# Shaping a minibinder for a Paracholeplasma protein

The binder covers a patch of helices and an adjoining loop on a putative immunity protein from Paracholeplasma manati. The helices mix hydrophobic side chains with histidines and basic residues, while the loop exposes its backbone.

Target sequence: MNYIDIIEQRQQKKRKILVEQTDVLLEPLKTALEQASHKVQVLFAFRCVESLKEVLDDFHTDHGLLKRALENGRRWARGEIKMTLVRPDILAIHQLAKETTSPILTAYLHAYAQGLSVIHTPKHALGLPIYELTGLILQQPNNLSLLEEKVRTYLHLLNEAKAQPFTGTWAKFIQG

Starting 64-residue minibinder: WEEEFYKMSKKEKKKFKKKMKKKMKKYMKDDYGPGNLWLVEILLEMFVEMGSDEEFVLFVNIFL

This is the structural model for those sequences.
């Protein structure tokens, strides 16, 4: 059964998430992330969130909340605030996603919140891609090339995060 | 249910959250698929186990 057929079956089951971590599509990204340090995974997540924010700028939504959440996530990464101050922003974005009527915007808002959830665990780094790829499927159905291109973009962002010299202050609980 | 939850003792709240976590895990697994169980578990840990009472209530209303 090809991947498009798998996605169609998931849509027939009315799943909210159409891409799974175990899908062959994600195998290269999953492997690369598992080998990356915690700092690299955090940098990758923020690069993904920043890229997604540019996409979200074209949508009608609460841009103030998105901007505040990203800045608070950065402050957490620098050790300036605790996770407890970022969790409410993450939940507010998930609530915004539930309240919107556009399934595409819903997926992208959940992706944004999941990207910021890297504050909880490095394993969260795949959360944004899974939701964003779901949004891409909803936006352009049956376009496998688009999904494959997006995975190549994620790998590029991860490679950039690996190559970037660390010059700032990191919270001490971020290892790497 | 929210009003009743807030009136519970600390011990009662812990028991209620444990029961709710099981219910939400089952429901969310169907929405997310078996290959994303790790994502469901992270969400539950972040907002049910580690979250404040207010975050827990909001999380349940968003995802259940």
């Amino acid at each position: 059964m090809n991947y498009i057929d798998i996605i169609e079956q998931r849509q027939q089951k009315k799943r909210k998430i159409l891409v799974e971590q175990t899908d062959v599509l994600l195998e290269p990204l999953k492997t690369a992330l598992e080998q990356a340090s915690h700092k690299v995974q955090v940098l990758f997540a923020f690069r993904c969130v920043e890229s997604l924010k540019e996409v979200l700028d074209d949508f009608h939504t609460d841009h103030g909340l998105l901007k505040r959440a990203l800045e608070n996530g950065r402050r957490w990464a620098r050790g300036e605030i605790k996770m407890t101050l970022v969790r409410p922003d993450i939940l507010a974005i998930h609530q915004l996603a539930k309240e919107t009527t556009s399934p595409i915007l819903t997926a992208y808002l959940h992706a944004y919140a999941q990207g910021l959830s890297v504050i909880h665990t490095p394993k969260h780094a795949l959360g944004l891609p899974i939701y964003e790829l779901t949004g891409l499927i909803l936006q352009q159905p049956n376009n496998l090339s688009l999904l494959e291109e997006k995975v190549r973009t994620y790998l590029h962002l991860l490679n950039e995060a690996k190559a970037q010299p660390f010059t700032g202050t990191w919270a001490k609980f971020i290892q790497g | 249910w929210e009003e009743e939850f807030y009136k519970m003792s600390k011990k009662e709240k812990k028991k209620f959250k444990k029961k709710m976590k099981k219910k939400m895990k089952k429901y969310m697994k169907d929405d997310y698929g078996p290959g994303n169980l790790w994502l469901v578990e992270i969400l539950l840990e972040m907002f049910v186990e580690m979250g404040s009472d207010e975050e827990f209530v909001l999380f349940v209303n968003i995802f259940l």

All structures and binding effects here are computed predictions, not measurements. Each round alters the parent, the best design so far, and only a predicted improvement is carried forward. The binder residues discussed lie between positions 30 and 64; all other residue numbers belong to the target.

## Round 1

The substitutions are aspartate 30 to tyrosine, aspartate 31 to valine and leucine 58 to serine. Asp30 grazes target Arg15, Asp31 forms a salt bridge with Lys16, and Leu58 rests against Leu91 and Gln95.

Predicted affinity increases, and this variant becomes the parent. Tyr30 gains a backbone hydrogen bond with Arg15, Val31 holds Lys16 without the salt bridge, and Ser58 retains Leu91. The new bond may contribute, but no substitution is tested alone.

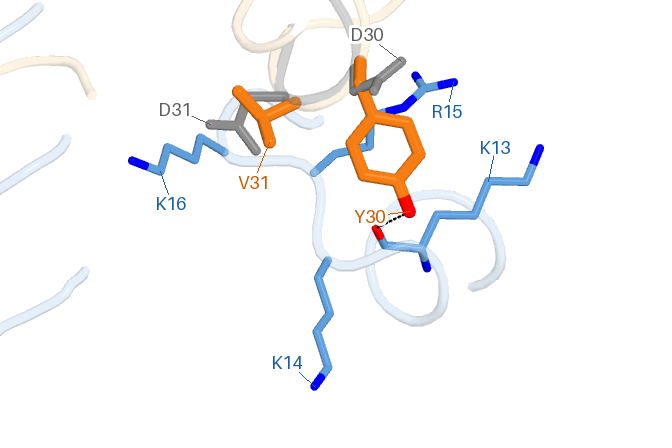
Aspartate 31 to valine and aspartate 30 to tyrosine (old side chains gray, new orange) beside target Arg15 and Lys16 (blue). In every panel, a dashed line is a polar contact in that particular model; a bond that most other predictions lack is treated as absent in the text.

## Round 2

This round changes phenylalanine 47 to tyrosine, serine 52 to alanine and asparagine 61 to arginine. Phe47 lies against target Arg87, Leu91 and His94, Ser52 brushes Arg87, and Asn61 has a backbone hydrogen bond with Lys98.

The set is predicted to be harmful. Tyr47 bonds to the target backbone but leaves His94, and the Lys98 bond shifts to binder Ile62. Burying a hydroxyl may cost more than its bonds repay.

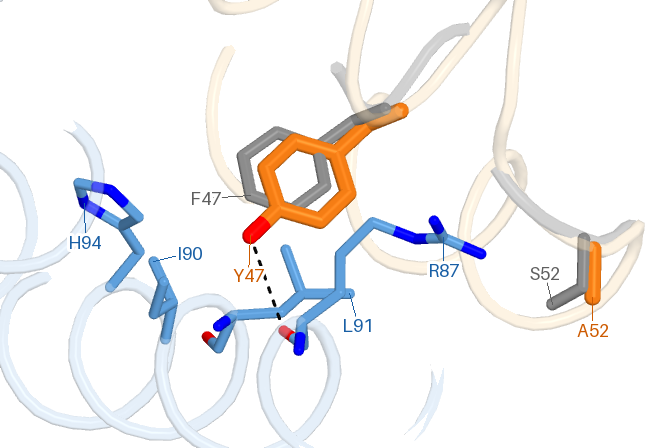
Phenylalanine 47 to tyrosine and serine 52 to alanine, with target Arg87, Leu91 and His94.

## Round 3

Next come tyrosine 30 to leucine, glycine 35 to alanine and glutamate 55 to phenylalanine. Tyr30 and Gly35 make backbone hydrogen bonds with target Arg15 and Glu20, respectively, while Glu55 pairs with Arg87.

Predicted affinity decreases sharply. Ala35 bonds to Gln21 instead, Leu30 loses its bond, and Phe55 reaches Pro88 but cannot balance Arg87's charge, a likely cost.

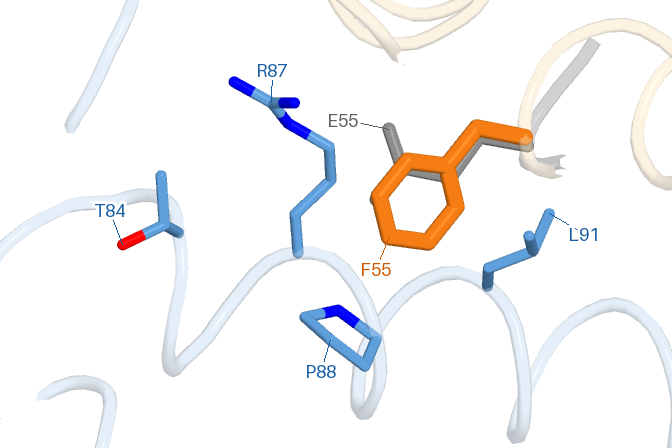
Glutamate 55 to phenylalanine, near target Arg87, Pro88 and Leu91.

## Round 4

The variant combines asparagine 36 to tyrosine, tryptophan 38 to asparagine and leucine 39 to threonine. Asn36, in a binder loop, bonds to the backbone of target Val19 and Gln21. Trp38 touches Gln21, His124, Leu126 and Ile130, and Leu39 meets Gln114 and Tyr131.

These changes are expected to reduce affinity. Asn38 bonds to Gln21 and Thr39 finds Ile17 and Ile130, but Tyr36 has no stable partner, probably loosening the loop.

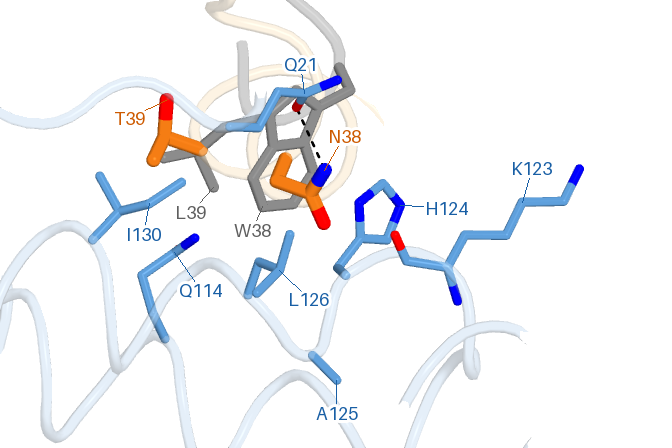
Tryptophan 38 to asparagine and leucine 39 to threonine, with target Gln21, Leu126 and Ile130.

## Round 5

Methionine 46 to tryptophan accompanies isoleucine 62 to phenylalanine and phenylalanine 63 to asparagine. Met46 sits among target Trp76, Met83, Arg87 and Ser117. On the binder's last helix, Ile62 touches Leu91, His94 and Gln95, and Phe63 covers His94 and His110.

The combination is predicted to be very harmful. Trp46 and Phe62 reach additional residues, while Asn63 leaves both histidines for Lys16. Crowding, or the lost ring at 63, may outweigh the added contact.

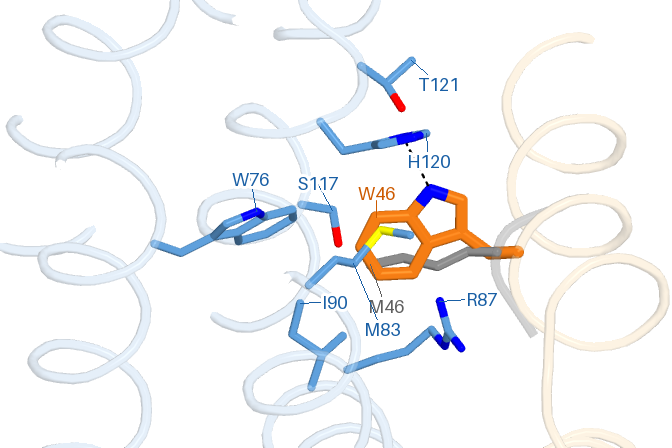
Methionine 46 to tryptophan, among target Trp76, Met83 and Arg87.

## Round 6

The substitutions are tyrosine 30 to isoleucine, asparagine 36 to arginine and tryptophan 38 to phenylalanine. All three original residues touch the target loop, at Arg15 or around Gln21.

A large decrease in affinity is predicted. Phe38 keeps tryptophan's partners and adds Gly127, but Ile30 and Arg36 lose their hydrogen bonds to the loop, the likelier problem.

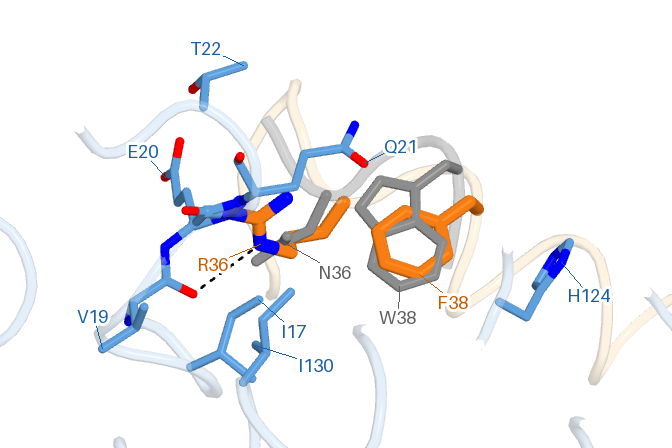
Tryptophan 38 to phenylalanine and asparagine 36 to arginine, near target Val19, Gln21 and His124.

## Round 7

Here valine 31 to serine joins methionine 50 to glutamine and glutamate 55 to tyrosine. Val31 leans on target Lys16, Met50 contacts Met83 and His120, and Glu55 pairs with Arg87.

This is expected to reduce affinity greatly. Ser31 and Gln50 retain only backbone bonds, and Tyr55 touches Arg87 without a salt bridge. Lost packing and lost charge pairing probably both matter.

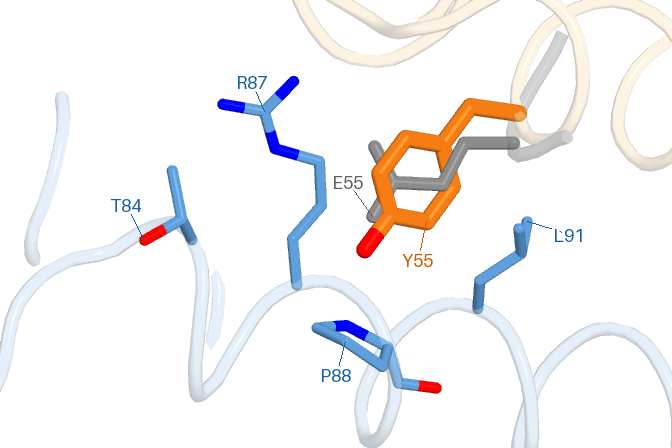
Glutamate 55 to tyrosine, beside target Arg87, Pro88 and Leu91.

## Round 8

This round changes phenylalanine 47 to isoleucine, serine 58 to asparagine and isoleucine 62 to alanine. All three positions contact target Leu91.

Predicted affinity decreases steeply, and the binder cannot be placed reliably. Smaller side chains at 47 and 62 may leave this hydrophobic patch poorly covered.

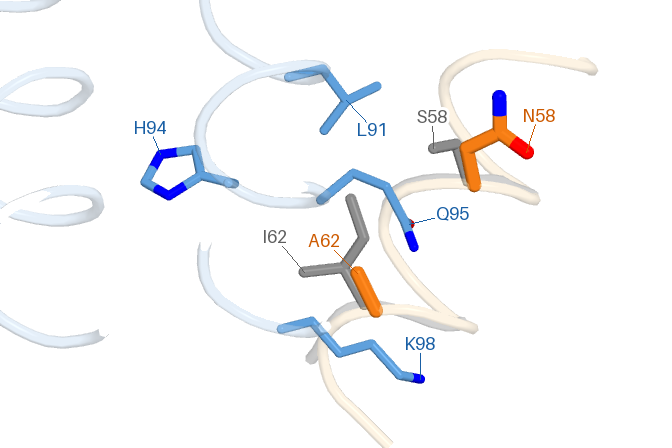
Isoleucine 62 to alanine and serine 58 to asparagine, overlaid on the parent's pose by target Leu91, His94 and Gln95.

## Round 9

Next are glutamate 45 to glutamine, methionine 50 to lysine and glutamate 55 to aspartate. Glu45 grazes target His120, Met50 lies against Met83 and His120, and Glu55 bridges to Arg87.

Together they are predicted to be harmful. Asp55 preserves the salt bridge, but Gln45 has no lasting contact and Lys50 loses methionine's packing. A charged tip probably suits that site poorly.

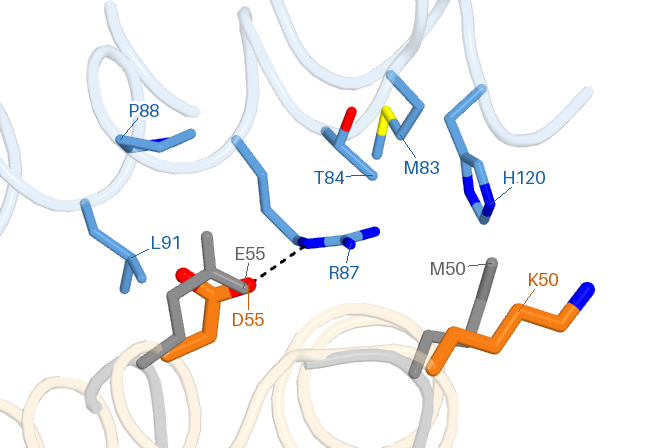
Glutamate 55 to aspartate and methionine 50 to lysine, with target Met83, Arg87 and His120.

## Round 10

The variant carries methionine 46 to leucine, asparagine 61 to histidine and isoleucine 62 to tyrosine. Met46 nestles by target Met83, Asn61 bonds to Lys98, and Ile62 adjoins His94 and Gln95.

Predicted affinity decreases greatly, with no dependable pose. As in round 5, a ring at 62 may be too bulky, although both rounds also replace Met46.

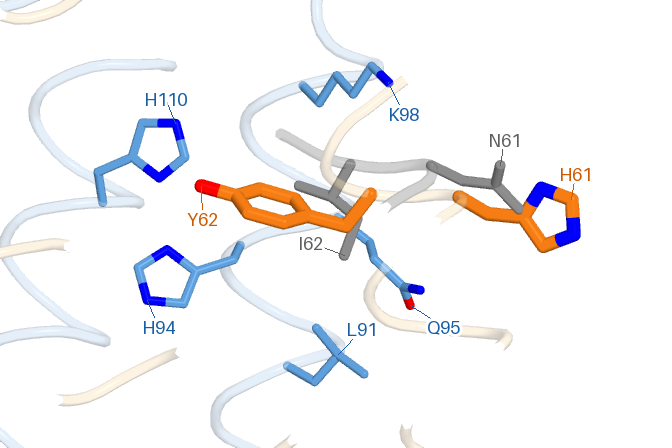
Isoleucine 62 to tyrosine and asparagine 61 to histidine, near target His94, Gln95 and Lys98.

## Round 11

The binder's third helix receives leucine 43 to arginine, glutamate 45 to aspartate and phenylalanine 47 to leucine. Leu43 skims target His94, Gln114 and Tyr131, Glu45 brushes His120, and Phe47 covers Leu91.

The changes are predicted to be very harmful. The new contacts are uncertain, but burying a charge and removing a ring are both plausible penalties.

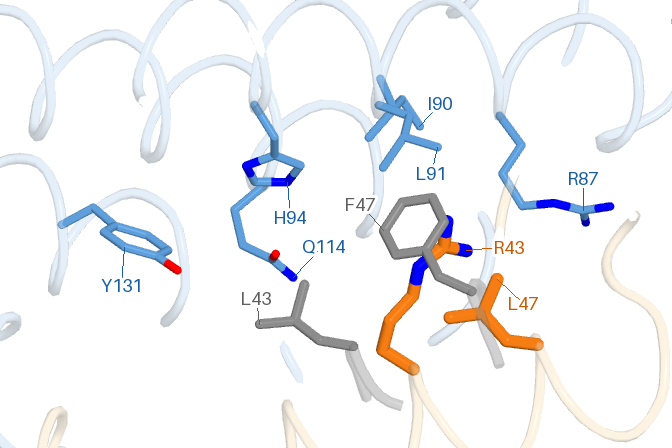
Leucine 43 to arginine and phenylalanine 47 to leucine, overlaid on the parent's pose by target Leu91, His94 and Gln114.

## Round 12

Glycine 35 to threonine comes with serine 52 to tyrosine and serine 58 to tryptophan. These small residues adjoin target Glu20, Arg87 and Leu91, respectively.

Enlarging them is expected to reduce affinity severely. No trustworthy complex emerges, perhaps because the added bulk obstructs docking or distorts the binder's loops.

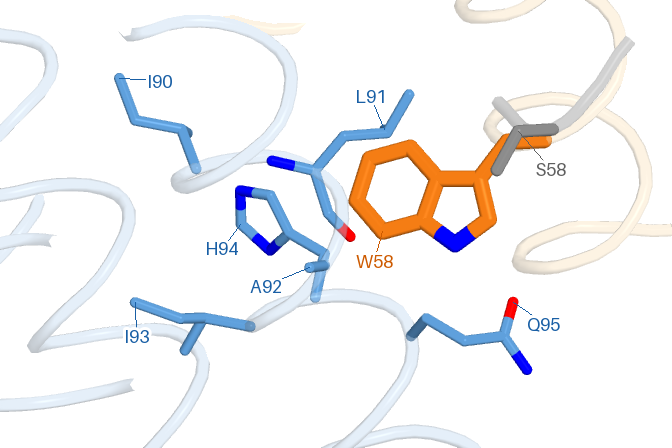
Serine 58 to tryptophan, overlaid on the parent's pose by target Leu91 and Gln95.

## Round 13

The substitutions are tyrosine 32 to aspartate, phenylalanine 47 to aspartate and glutamate 55 to proline. Tyr32 touches target Lys16, Ile17 and Tyr131, while Phe47 and Glu55 share Arg87 and Leu91.

Predicted affinity decreases sharply, and the binding arrangement is unresolved. Charges replace two rings and proline cannot form the salt bridge, so several losses probably combine.

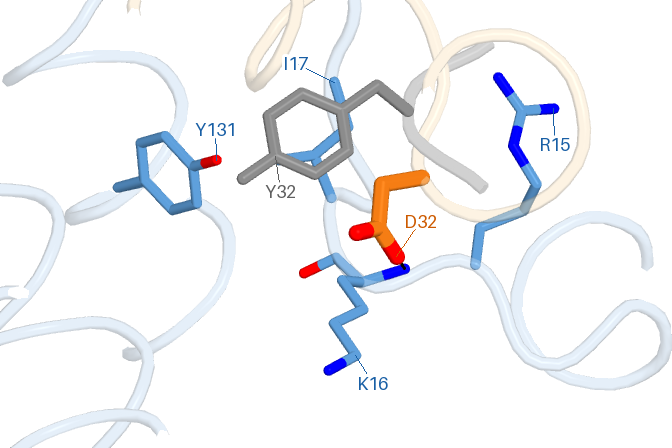
Tyrosine 32 to aspartate, with target Lys16, Ile17 and Tyr131.

## Round 14

This round changes tyrosine 32 to phenylalanine, proline 34 to glutamate and isoleucine 42 to serine. Tyr32 hydrogen-bonds to target Tyr131, Pro34 grazes Arg15 and Glu20, and Ile42 rests on His124.

The set is predicted to be harmless but offers no clear gain, so the parent stays. Phe32 keeps only Ile17, Glu34 skims Glu20, and Ser42 still meets His124. The hydroxyl at 32 and the bulk at 42 appear dispensable.

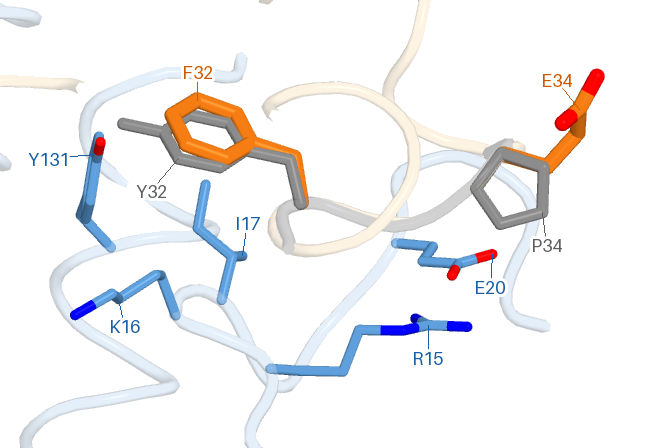
Tyrosine 32 to phenylalanine and proline 34 to glutamate, near target Ile17, Glu20 and Tyr131.

## Round 15

Here leucine 43 to alanine joins phenylalanine 47 to leucine and glutamate 55 to glutamine. Leu43 lightly touches target His94, while Phe47 and Glu55 engage Arg87 and Leu91.

This is expected to reduce affinity greatly, and no reliable pose results. Losing both the ring and the negative charge beside Arg87 is a likely cause.

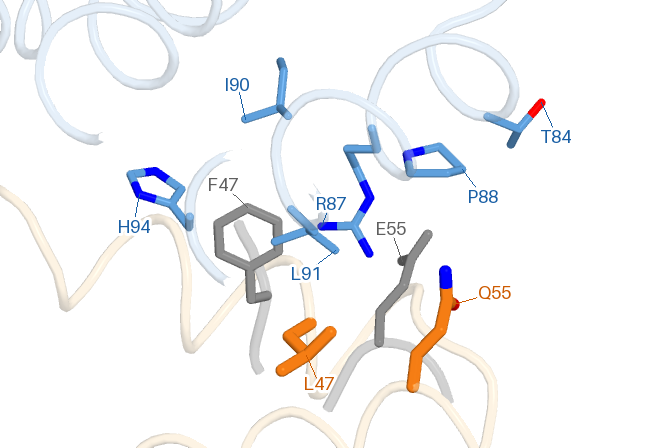
Phenylalanine 47 to leucine and glutamate 55 to glutamine, beside target Arg87 and Leu91.

## Round 16

The variant combines asparagine 36 to tyrosine, glycine 51 to glutamine and phenylalanine 59 to tyrosine. Asn36 bonds to target Val19 and Gln21, whereas Gly51 only brushes Arg87, and Phe59 Leu91.

These are predicted to be very harmful. Tyr36 moves to Lys16, Gln51 stays marginal and Tyr59 disengages. Binder Tyr30 and Gly35 also lose their bonds, suggesting a wider release of the target loop.

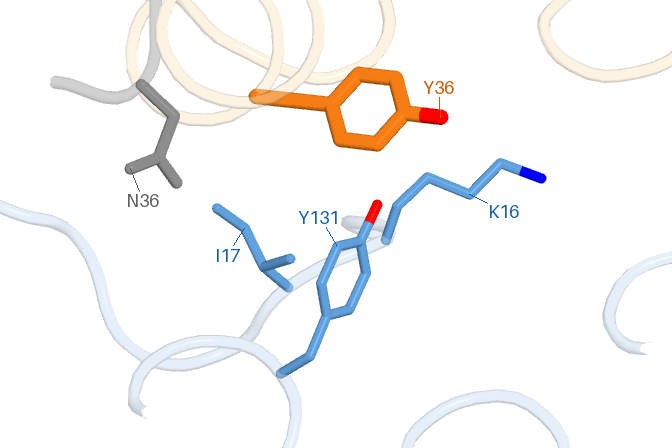
Asparagine 36 to tyrosine, with the parent overlaid on the new pose by target Lys16, Ile17 and Tyr131.

## Round 17

Next come tyrosine 32 to phenylalanine, isoleucine 42 to alanine and leucine 43 to methionine. Tyr32 contacts target Lys16, Ile17 and Tyr131, Ile42 meets His124, and Leu43 skims His94, Gln114 and Tyr131.

The set is expected to enhance affinity and gives the new parent. Phe32 keeps Ile17, Ala42 touches Lys123 and His124, and Met43 makes only glancing contact. Binder Leu39 gains Gly127 and Phe59 gains Leu91, although Trp38 loses packing. Since round 14 also includes Phe32 without a gain, Ala42 or Met43 may let the helix settle better.

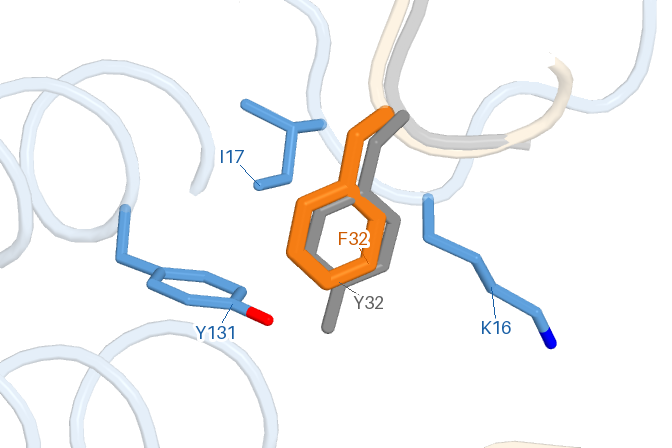
Tyrosine 32 to phenylalanine, beside target Lys16, Ile17 and Tyr131.

## Round 18

The substitutions are valine 31 to aspartate, phenylalanine 32 to tyrosine and alanine 42 to leucine. Val31 touches target Lys16, Phe32 touches Ile17, and Ala42 meets Lys123 and His124.

Predicted affinity decreases. The Lys16 salt bridge and Tyr131 hydrogen bond return and Leu42 keeps alanine's partners, but binder Tyr30 loses its bond to Arg15. The restored polar pairs may not repay the cost of shedding water, or leucine may shift the helix.

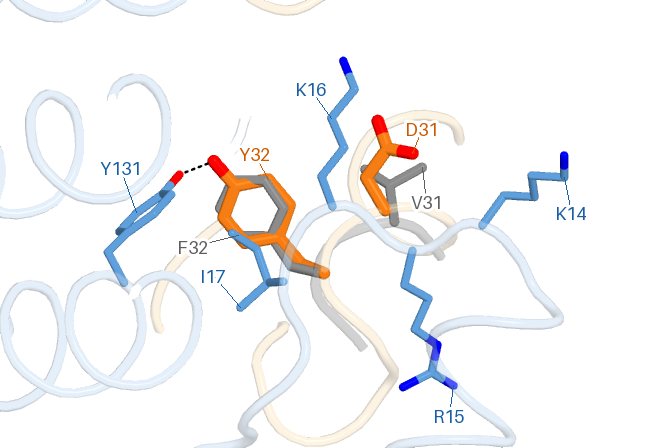
Valine 31 to aspartate and phenylalanine 32 to tyrosine, near target Lys16, Ile17 and Tyr131.

## What the target asks of a binder

The best design comes from round 17 and is predicted to bind far better than the start. It carries Tyr30, Val31 and Ser58 from round 1, plus Phe32, Ala42 and Met43.

Final sequence: WEEEFYKMSKKEKKKFKKKMKKKMKKYMKYVFGPGNLWLVEAMLEMFVEMGSDEEFVSFVNIFL

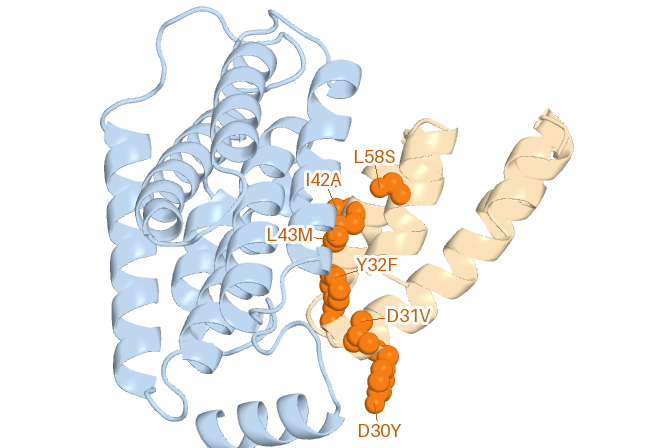
The final complex, with the target pale blue, the binder pale orange and side chains that differ from the start as orange spheres.

Because substitutions come in groups, preferences at single positions are inferences. Along the target loop, the predictions favor hydrogen bonds involving the backbone, made by binder Tyr30, Val31, Gly35 and Asn36, with a ring at 32 against target Ile17.

On the target helices, they favor binder Phe47 against Leu91, flexible methionines at 46 and 50 beside Met83 and His120, and an acid at 55 for Arg87. Hydrophobic Ile62 and Phe63 cover target His94, while Leu39 and a small residue at 42 suit the surface around His124.

The predictions argue against replacing Asn36 or Phe47, neutralizing 55, making 50 polar, or adding bulk at 35 or 62. Extra contacts alone do not ensure higher predicted affinity.